The target is a YhcH/YjgK/YiaL family protein from Bacteroidaceae: MHSLEIGKTELKGKDLLVNVAQTNPKEKENAKLETHKDYIDIQIPLSGTEIMGYTAAQDCLPVDAPYNAEKDITFFEGLAEDYIAVKPGMFAIFFPQDGHAPGITPDGVKKIIVKVKA

The starting design is a 63-residue minibinder: QHHARYQKGFKKLEKAYESGKFSKKLKELGLDPLFAKSIVENYRIYLENPPKKPPPIIARVYN

This is the structural model for those sequences.
């Protein structure tokens, strides 16, 4: 018997990626703001509510580390300006100008992440 | 200006939706195929009518 596995699928090469992830519990204070340069990030919680931080990229504090081209990610210091509850039955779309801090959950969450290369 | 890039991304997603690939993949993962339609539609609406204060898109698939 096989269940749905955690993993990544290239639905259209590197232009459209679909990933299934299981996160660990994470508190607000440990959720880093991040941006993506080349991909639009679509987040779809499946197993429970995920709190996600938001700060417009132009307002994010100094970078925590240089842009990582291999993962298409930049991390920033500081807490987000806003926190948004995304529940099963909902989704969030983050563009490159949208700094976001995903993964805030008491018990972890299974989610689908869709990446669209811009 | 950045909207031109995001329109390119939209066209890629729209093609996957129109071919049925996007809906089929989400269904295989246990999602209602209505998620694919809603994602495409909300992305399109954002591009056509960007809000004055651009928050991320947060949307509910069902009423």
């Amino acid at each position: 018997m096989h269940s749905l596995e955690i993993g990544k699928t290239e639905l259209k090469g590197k232009d459209l990626l679909v990933n299934v992830a299981q996160t660990n519990p994470k508190e607000k204070e440990n959720a880093k703001l991040e941006t993506h340069k080349d991909y639009i990030d679509i987040q779809i919680p499946l197993s429970g509510t995920e709190i996600m931080g938001y700060t417009a990229a132009q307002d994010c504090l100094p970078v925590d580390a240089p842009y990582n081209a291999e993962k298409d990610i930049t991390f920033f210091e500081g807490l987000a300006e806003d926190y948004i509850a995304v529940k099963p039955g909902m989704f969030a779309i983050f563009f490159p100008q949208d700094g976001h801090a995903p993964g805030i959950t008491p018990d972890g969450v299974k989610k689908i992440i869709v990446k669209v290369k811009a | 200006q950045h909207h031109a890039r995001y329109q390119k991304g939209f066209k890629k997603l729209e093609k996957a939706y129109e071919s049925g690939k996007f809906s089929k993949k989400l269904k295989e993962l246990g999602l209602d195929p209505l998620f694919a339609k809603s994602i495409v539609e909300n992305y399109r609406i954002y591009l056509e009518n960007p809000p004055k204060k651009p928050p991320p898109i947060i949307a509910r698939v069902y009423n």

The site is a largely hydrophobic face formed by the target's strands and neighboring loops, including Ile42, Ile44, Phe91, Ile93, Phe95 and Ile112. Three binder helices lie across it, and a short binder strand pairs with the target backbone from Gly89 to Ile93. All structures and binding effects here are predicted, not measured. Edited residues are always the binder's, and the residues they touch are the target's. Each variant is built on, and compared with, the running best, initially the starting design.

Problem. In helix 1, Leu13 touches Leu16; in helix 3, Tyr43 touches Ile40 and Phe95. What follows from Leu13 to Gly with Tyr43 to Phe?

Solution. The pair is expected to hurt greatly. Phe43 reaches Ile40, Ile42, Ile93 and Val116, but Gly13 only grazes the target. Glycine removes a hydrophobic contact and may weaken the helix, though neither edit is tested alone.

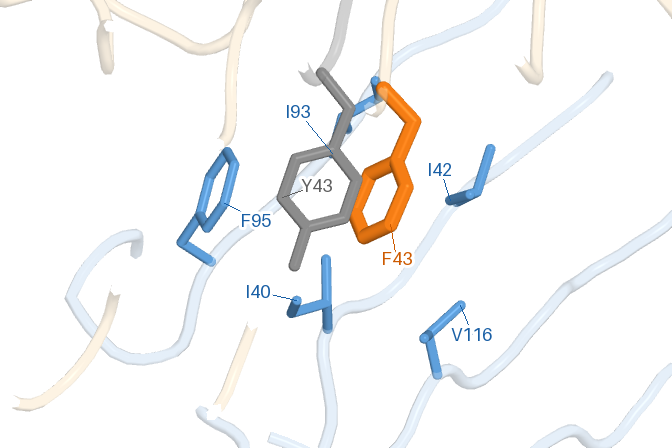
Tyr43 to Phe, old side chain gray and new orange, with target Ile40, Ile42, Ile93, Phe95 and Val116 in blue. The close-ups each come from a single predicted structure, whose polar contacts are dashed; the description keeps to bonds found in a majority of the models.

Problem. Loop residue Leu31 sits against Ile44, Leu46 and Ile112, and Phe35 in helix 3 against Ile44 and Gly89. How do Leu31 to Val and Phe35 to Trp fare?

Solution. The predicted effect is negative. Trp35 adds Met90 and Phe91, while Val31 loses Ile44. The bigger ring apparently cannot make up for a shorter side chain in the loop.

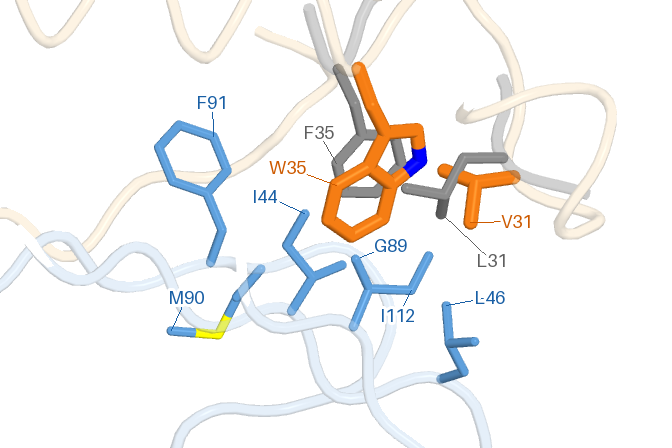
Leu31 to Val and Phe35 to Trp near target Ile44, Leu46, Phe91 and Ile112.

Problem. Ile39 in helix 3 rests on Ile42 and Phe91, and loop residue Pro56 on Tyr54 and Phe94. What happens with Ile39 to Lys and Pro56 to Tyr?

Solution. This variant is far less likely to bind, by the model. It cannot be placed reliably on the target, so there are no contacts to interpret. Burying a lysine charge among hydrophobic residues is a plausible cause.

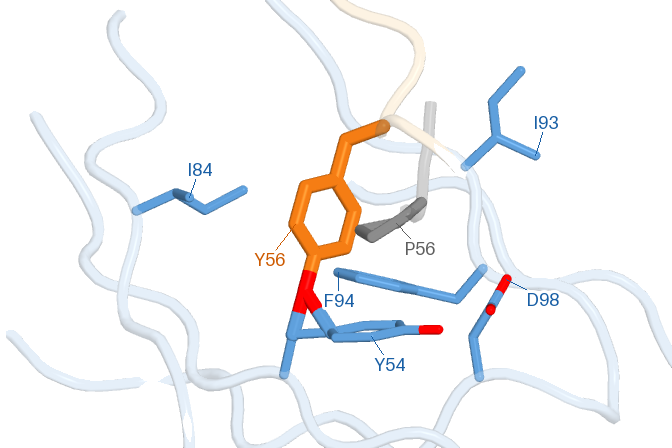
Pro56 to Tyr with target Tyr54, Ile84, Phe94 and Asp98.

Problem. Leu31 and Phe35 share a contact with target Ile44. What is the effect of Leu31 to Lys and Phe35 to Leu?

Solution. The change is computed to be unfavorable. Leu35 touches Ile44 and Phe91, but Lys31 keeps only Leu46. A charged tip probably suits this hydrophobic patch poorly.

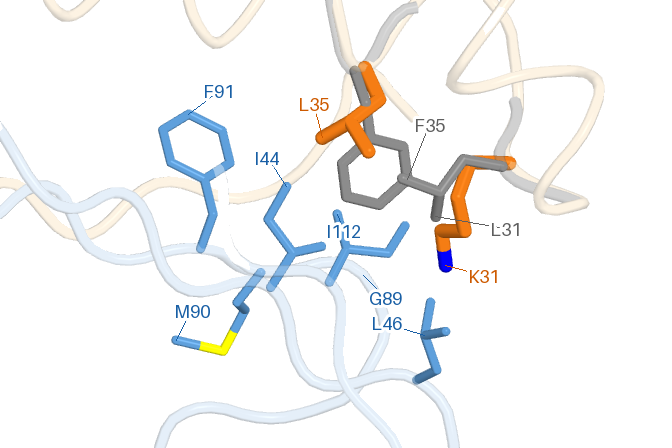
Leu31 to Lys and Phe35 to Leu beside target Ile44, Leu46, Phe91 and Ile112.

Problem. Val61, just past the binder strand, touches Gly89 and Phe91 and shares a backbone hydrogen bond with Gly89. What if Val61 to Thr accompanies Leu31 to Phe at the Ile44, Leu46 and Ile112 patch?

Solution. The predicted effect is strongly negative. Phe31 retains all three partners, while Thr61 keeps the backbone bond but loses its packing. The polar threonine, a crowded ring at 31, or both may be responsible.

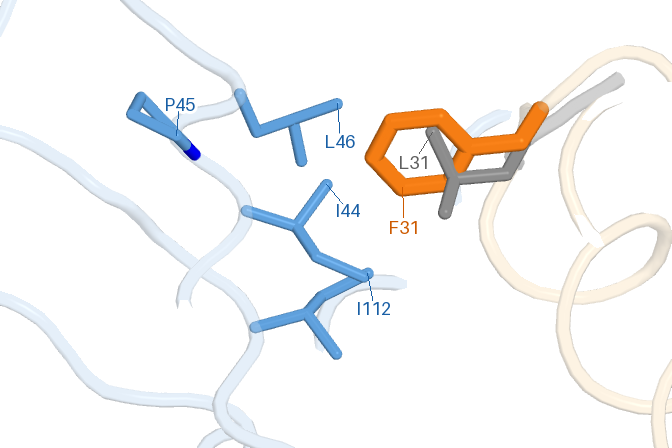
Leu31 to Phe among target Ile44, Pro45, Leu46 and Ile112.

Problem. Binder Lys12 in helix 1 forms a salt bridge with Asp15 and a hydrogen bond to the Lys117 backbone. Tyr43 lies on Ile40 and Phe95. How do Lys12 to Leu and Tyr43 to Arg compare?

Solution. They are expected to hurt. Leu12 still touches Asp15 but makes neither polar bond, and Arg43 finds no lasting partner. Each new side chain seems chemically mismatched to its surroundings.

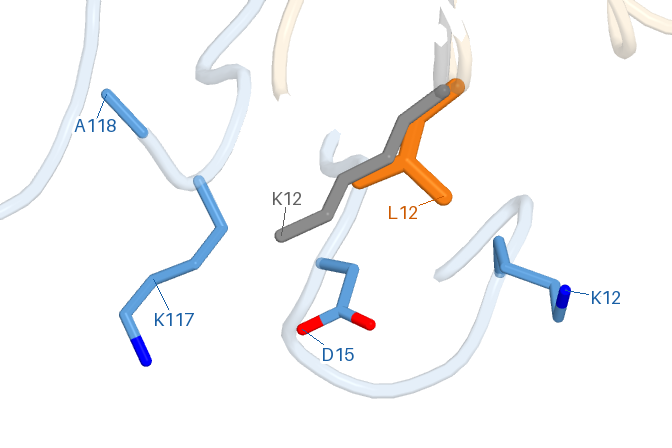
Binder Lys12 to Leu with target Lys12, Asp15, Lys117 and Ala118.

Problem. Loop residue Pro55 just brushes Tyr54, while strand residue Ala59 touches Phe91 and pairs with its backbone. What do Pro55 to Arg and Ala59 to Val do?

Solution. The pair is computed to be favorable, and both edits enter the running best. Val59 keeps the Phe91 contacts, Arg55 bonds through its backbone to Tyr54, and binder Tyr62 gains a backbone bond with Gly89. Valine's preference for strands may steady the pairing, but the credit cannot be divided.

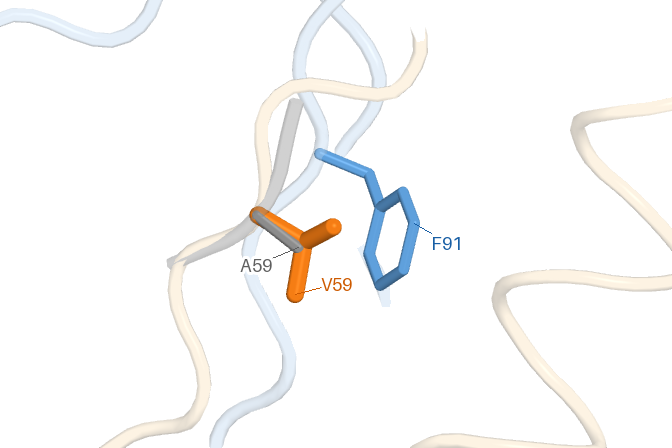
Ala59 to Val against target Phe91.

Problem. Phe35 now touches Ile44, Gly89 and Phe91. Further along helix 3, Tyr46 touches Phe95 and hydrogen-bonds to Gln97. What comes of Phe35 to His and Tyr46 to Ile?

Solution. The predicted effect is neutral, so the running best stays. His35 only skims Ile44 and Gly89, and Ile46 keeps Phe95 without the hydrogen bond. Neither original ring appears essential.

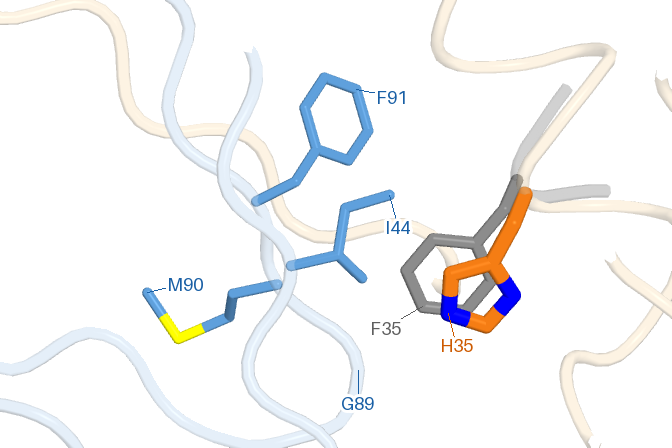
Phe35 to His near target Ile44, Gly89, Met90 and Phe91.

Problem. Ile39 contacts Ile42 and Phe91; strand residue Ile57 contacts Ile93 and Phe95 and pairs with the Ile93 backbone. How do Ile39 to Met and Ile57 to Leu fare?

Solution. The variant is about as likely to bind, by the model, and is not kept. Met39 adds Ile44, while Leu57 holds Ile93 but loses Phe95. Hydrophobic replacements of similar size seem tolerated.

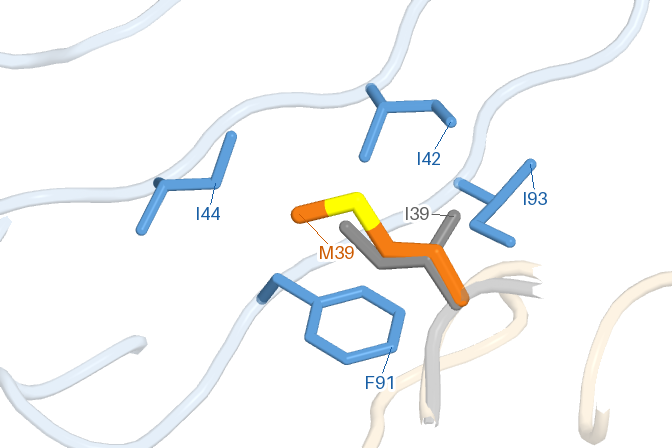
Ile39 to Met among target Ile42, Ile44, Phe91 and Ile93.

Problem. Gln7 in helix 1 has no stable target contact, and Pro56 lies against Tyr54 and Phe94. What results from Gln7 to Phe and Pro56 to Ala?

Solution. They are expected to make little difference, and neither is retained. Phe7 also finds no partner, and Ala56 keeps only Tyr54, suggesting that the Phe94 contact is dispensable.

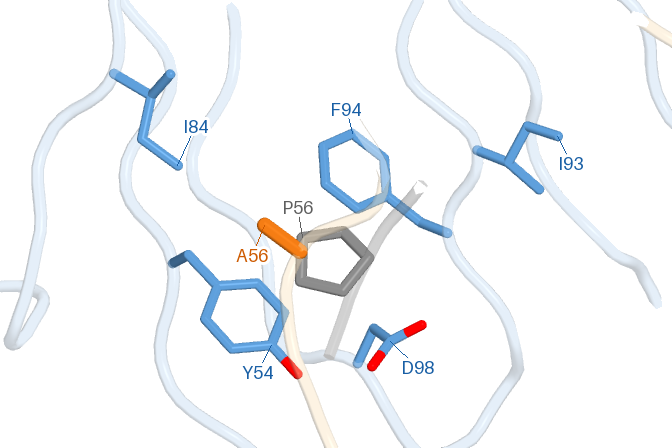
Pro56 to Ala with target Tyr54, Ile84 and Phe94.

Problem. Leu29 in helix 2 meets Leu4, Val20 and Ile112, and Ile39 meets Ile42 and Phe91. What about Leu29 to Met with Ile39 to Tyr?

Solution. This is computed to be highly unfavorable. Met39 adds Val18 and Tyr39 adds Ile93 and Val116, so the contacts do not explain the result. Tyrosine's bulk or a buried hydroxyl may be costly.

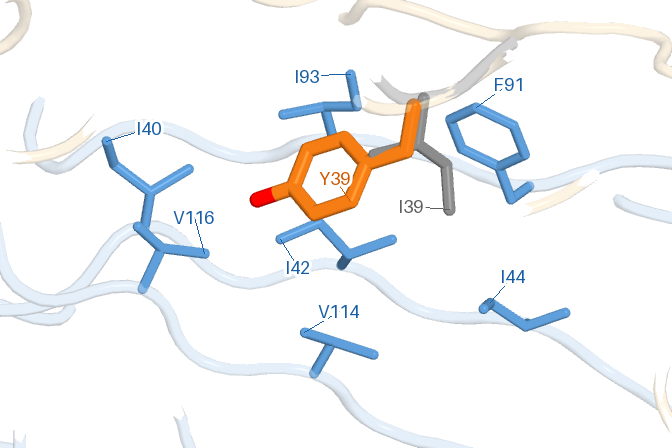
Ile39 to Tyr among target Ile42, Phe91, Ile93 and Val116.

Problem. Leu13 touches Leu16. Lys25 in helix 2 lies along Thr9, Leu11 and Val18, hydrogen-bonding to Thr9. What follows from Leu13 to Lys and Lys25 to His?

Solution. The variant is less likely to bind, by the model. Lys13 loses steady contact and His25 lacks the hydrogen bond. Binder Arg5 and Tyr6 also lose contacts, suggesting a looser helix 1 despite a new salt bridge from binder Glu18 to target Lys12.

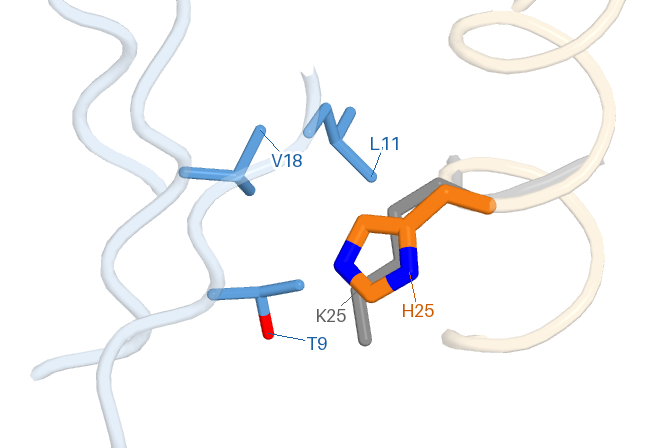
Lys25 to His beside target Thr9, Leu11 and Val18.

Problem. Strand residue Arg60 touches Met90 and sits near the like charge of Lys87. What happens when Arg60 to Asp joins Ile39 to Tyr, over Ile42 and Phe91?

Solution. The predicted effect is negative. Asp60 keeps Met90 and removes the like-charge pairing, while Tyr39 again extends to Ile93 and Val116. Binder Tyr62 loses its bond with Gly89. Tyrosine at 39, common to two setbacks, is the likelier cause.

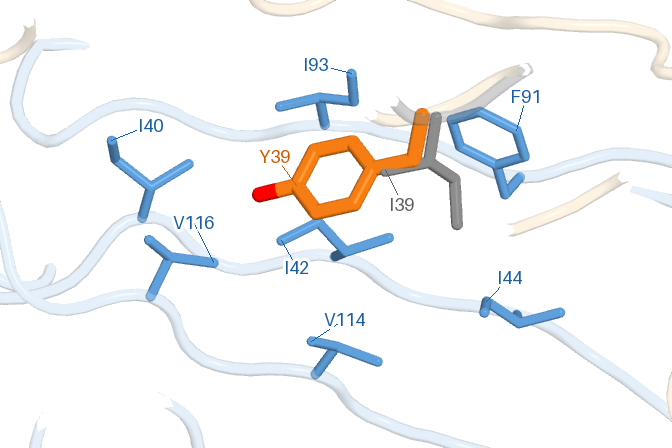
Ile39 to Tyr with target Ile42, Ile44, Phe91, Ile93 and Val116.

Problem. In helix 3, Phe35 covers Ile44, Gly89 and Phe91, whereas Lys37 has no regular partner. How do Phe35 to Lys and Lys37 to Glu fare?

Solution. They are expected to hurt. Lys35 trades the packing for a hydrogen bond to the Gly89 backbone, and Glu37 remains unengaged. A charge beside hydrophobic Ile44 and Phe91 probably costs more than that bond returns.

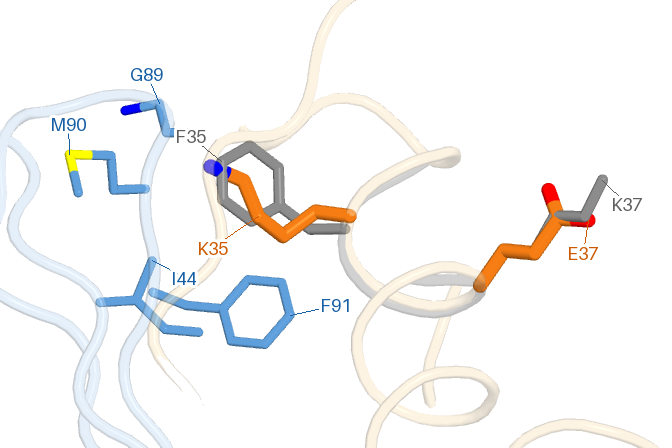
Phe35 to Lys and Lys37 to Glu with target Ile44, Gly89, Met90 and Phe91.

Problem. Tyr6 in helix 1 touches Phe95, Pro96 and Gln97, hydrogen-bonding to the last. Leu29 touches Leu4, Val20 and Ile112. What do Tyr6 to Phe and Leu29 to Ile do?

Solution. The pair is computed to be neutral and is left behind. Phe6 preserves the packing without the bond, and Ile29 gives up Leu4. The ring at 6 seems to matter more than its hydroxyl.

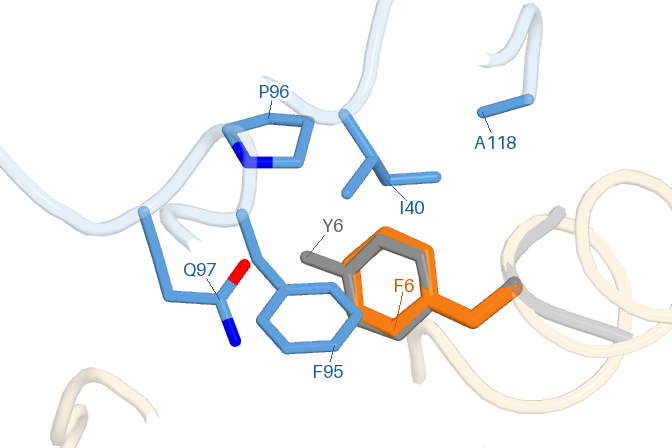
Tyr6 to Phe beside target Phe95, Pro96 and Gln97.

Problem. Phe22 in helix 2 rests on Val114, and Ile57 on Ile93 and Phe95. What is the effect of Phe22 to Asn and Ile57 to Ala?

Solution. The variant is much less likely to bind, by the model. Asn22 merely brushes Leu11, and binder Lys25 loses Val18 and its bond to Thr9. Ala57 keeps Ile93 but loses Phe95. Shrinking two hydrophobic side chains likely leaves the interface underfilled.

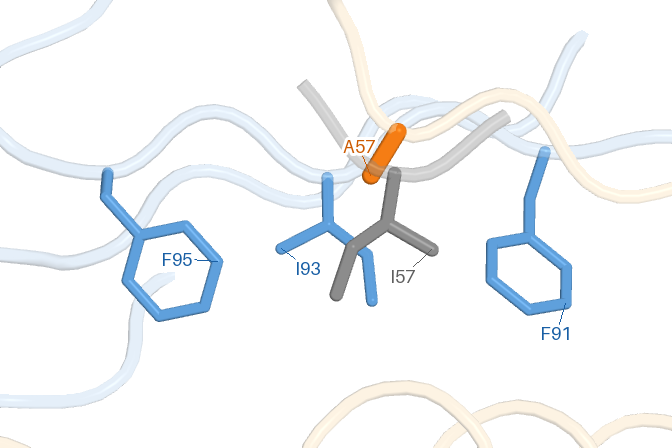
Ile57 to Ala near target Phe91, Ile93 and Phe95.

Problem. Phe35 contacts Ile44, Gly89 and Phe91, and Pro56 contacts Tyr54 and Phe94. What comes of Phe35 to Ile and Pro56 to Phe?

Solution. Predicted binding is essentially unchanged, and the running best stands. Ile35 loses Phe91, Phe56 adds Ile84 and Asp98, and binder Arg55 loses its bond to Tyr54. Gains and losses may cancel, or both positions may simply be permissive.

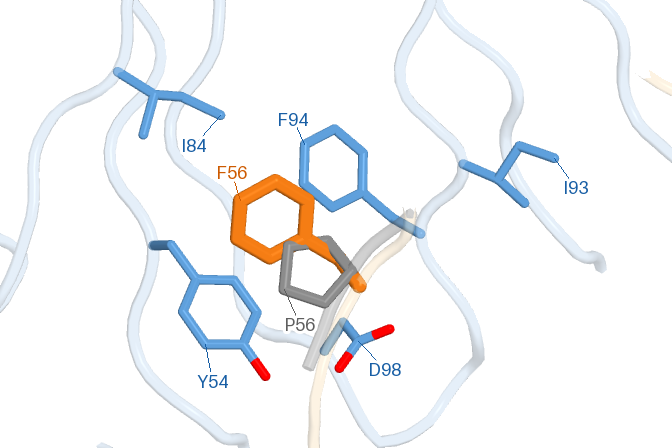
Pro56 to Phe among target Tyr54, Ile84, Phe94 and Asp98.

Problem. Ala16 in helix 1 scarcely reaches target Leu16, and Lys25 bonds to Thr9 while touching Leu11 and Val18. How do Ala16 to Met and Lys25 to Leu compare?

Solution. They are expected neither to help nor to hurt, and are not adopted. Met16 reaches target Leu11, Lys12 and Leu16, while Leu25 keeps the packing without the hydrogen bond. That bond may be minor, or the methionine may offset its loss.

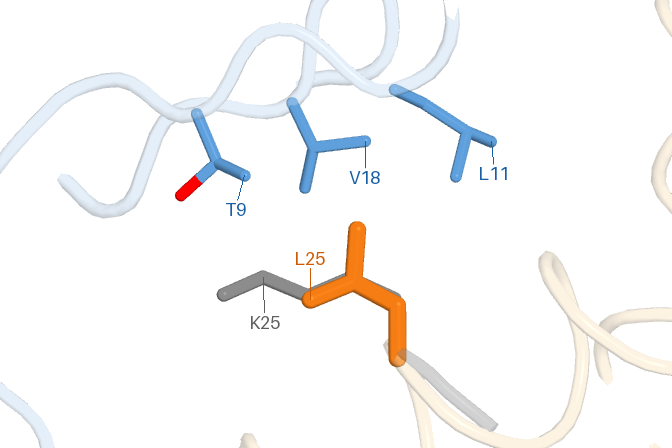
Lys25 to Leu beside target Thr9, Leu11 and Val18.

Problem. Lys8 in helix 1 makes no persistent contact, and Tyr43 sits on Ile40 and Phe95. What results from Lys8 to Arg and Tyr43 to Leu?

Solution. The predicted effect is positive, and both edits join the running best. Leu43 touches Ile93 and Phe95, and binder Leu47 now reaches Phe95, although hydrogen bonds from binder Tyr46 and Arg55 disappear. Arg8 has no steady partner, so a better hydrophobic fit at 43 is the likelier explanation, though no variant isolates it.

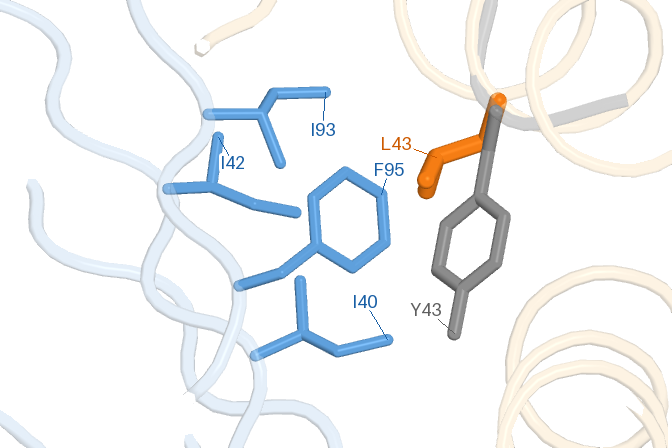
Tyr43 to Leu among target Ile40, Ile42, Ile93 and Phe95.

The overall best design carries Lys8 to Arg, Tyr43 to Leu, Pro55 to Arg and Ala59 to Val. It is more likely to bind than the start, by the model, and its interface is predicted with confidence.

Its sequence is: QHHARYQRGFKKLEKAYESGKFSKKLKELGLDPLFAKSIVENLRIYLENPPKKPRPIIVRVYN

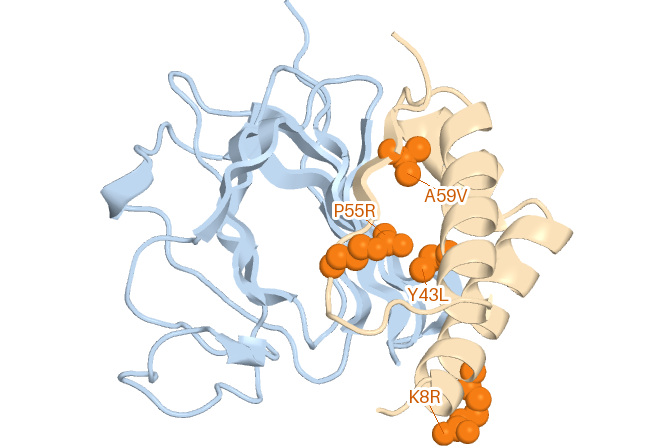
The final complex, target pale blue and binder pale orange, with side chains that differ from the start as orange spheres.

The predictions favor a binder that covers this target's hydrophobic face with well-fitted nonpolar side chains and pairs a strand with its backbone from Gly89 to Ile93. Because the edits come in pairs, preferences at single positions are inferences. The interface appears to rest on binder Leu13, Phe22, Leu31, Ile or Met at 39, and Leu43, with Ile or Leu at 57 and valines at 59 and 61 along the paired backbone. Binder Lys12 suits target Asp15 at the rim.

Other binder positions allow more choice: Tyr or Phe at 6, Lys or Leu at 25, Leu or Ile at 29, Phe, His or Ile at 35, and Pro, Ala or Phe at 56. The predictions disfavor charges at 13, 31, 35, 39 and 43, larger aromatic replacements at 31 and 39, and small or polar substitutes for the main hydrophobic residues. Extra contacts alone do not ensure better predicted binding; the size and chemistry of each side chain must suit its patch.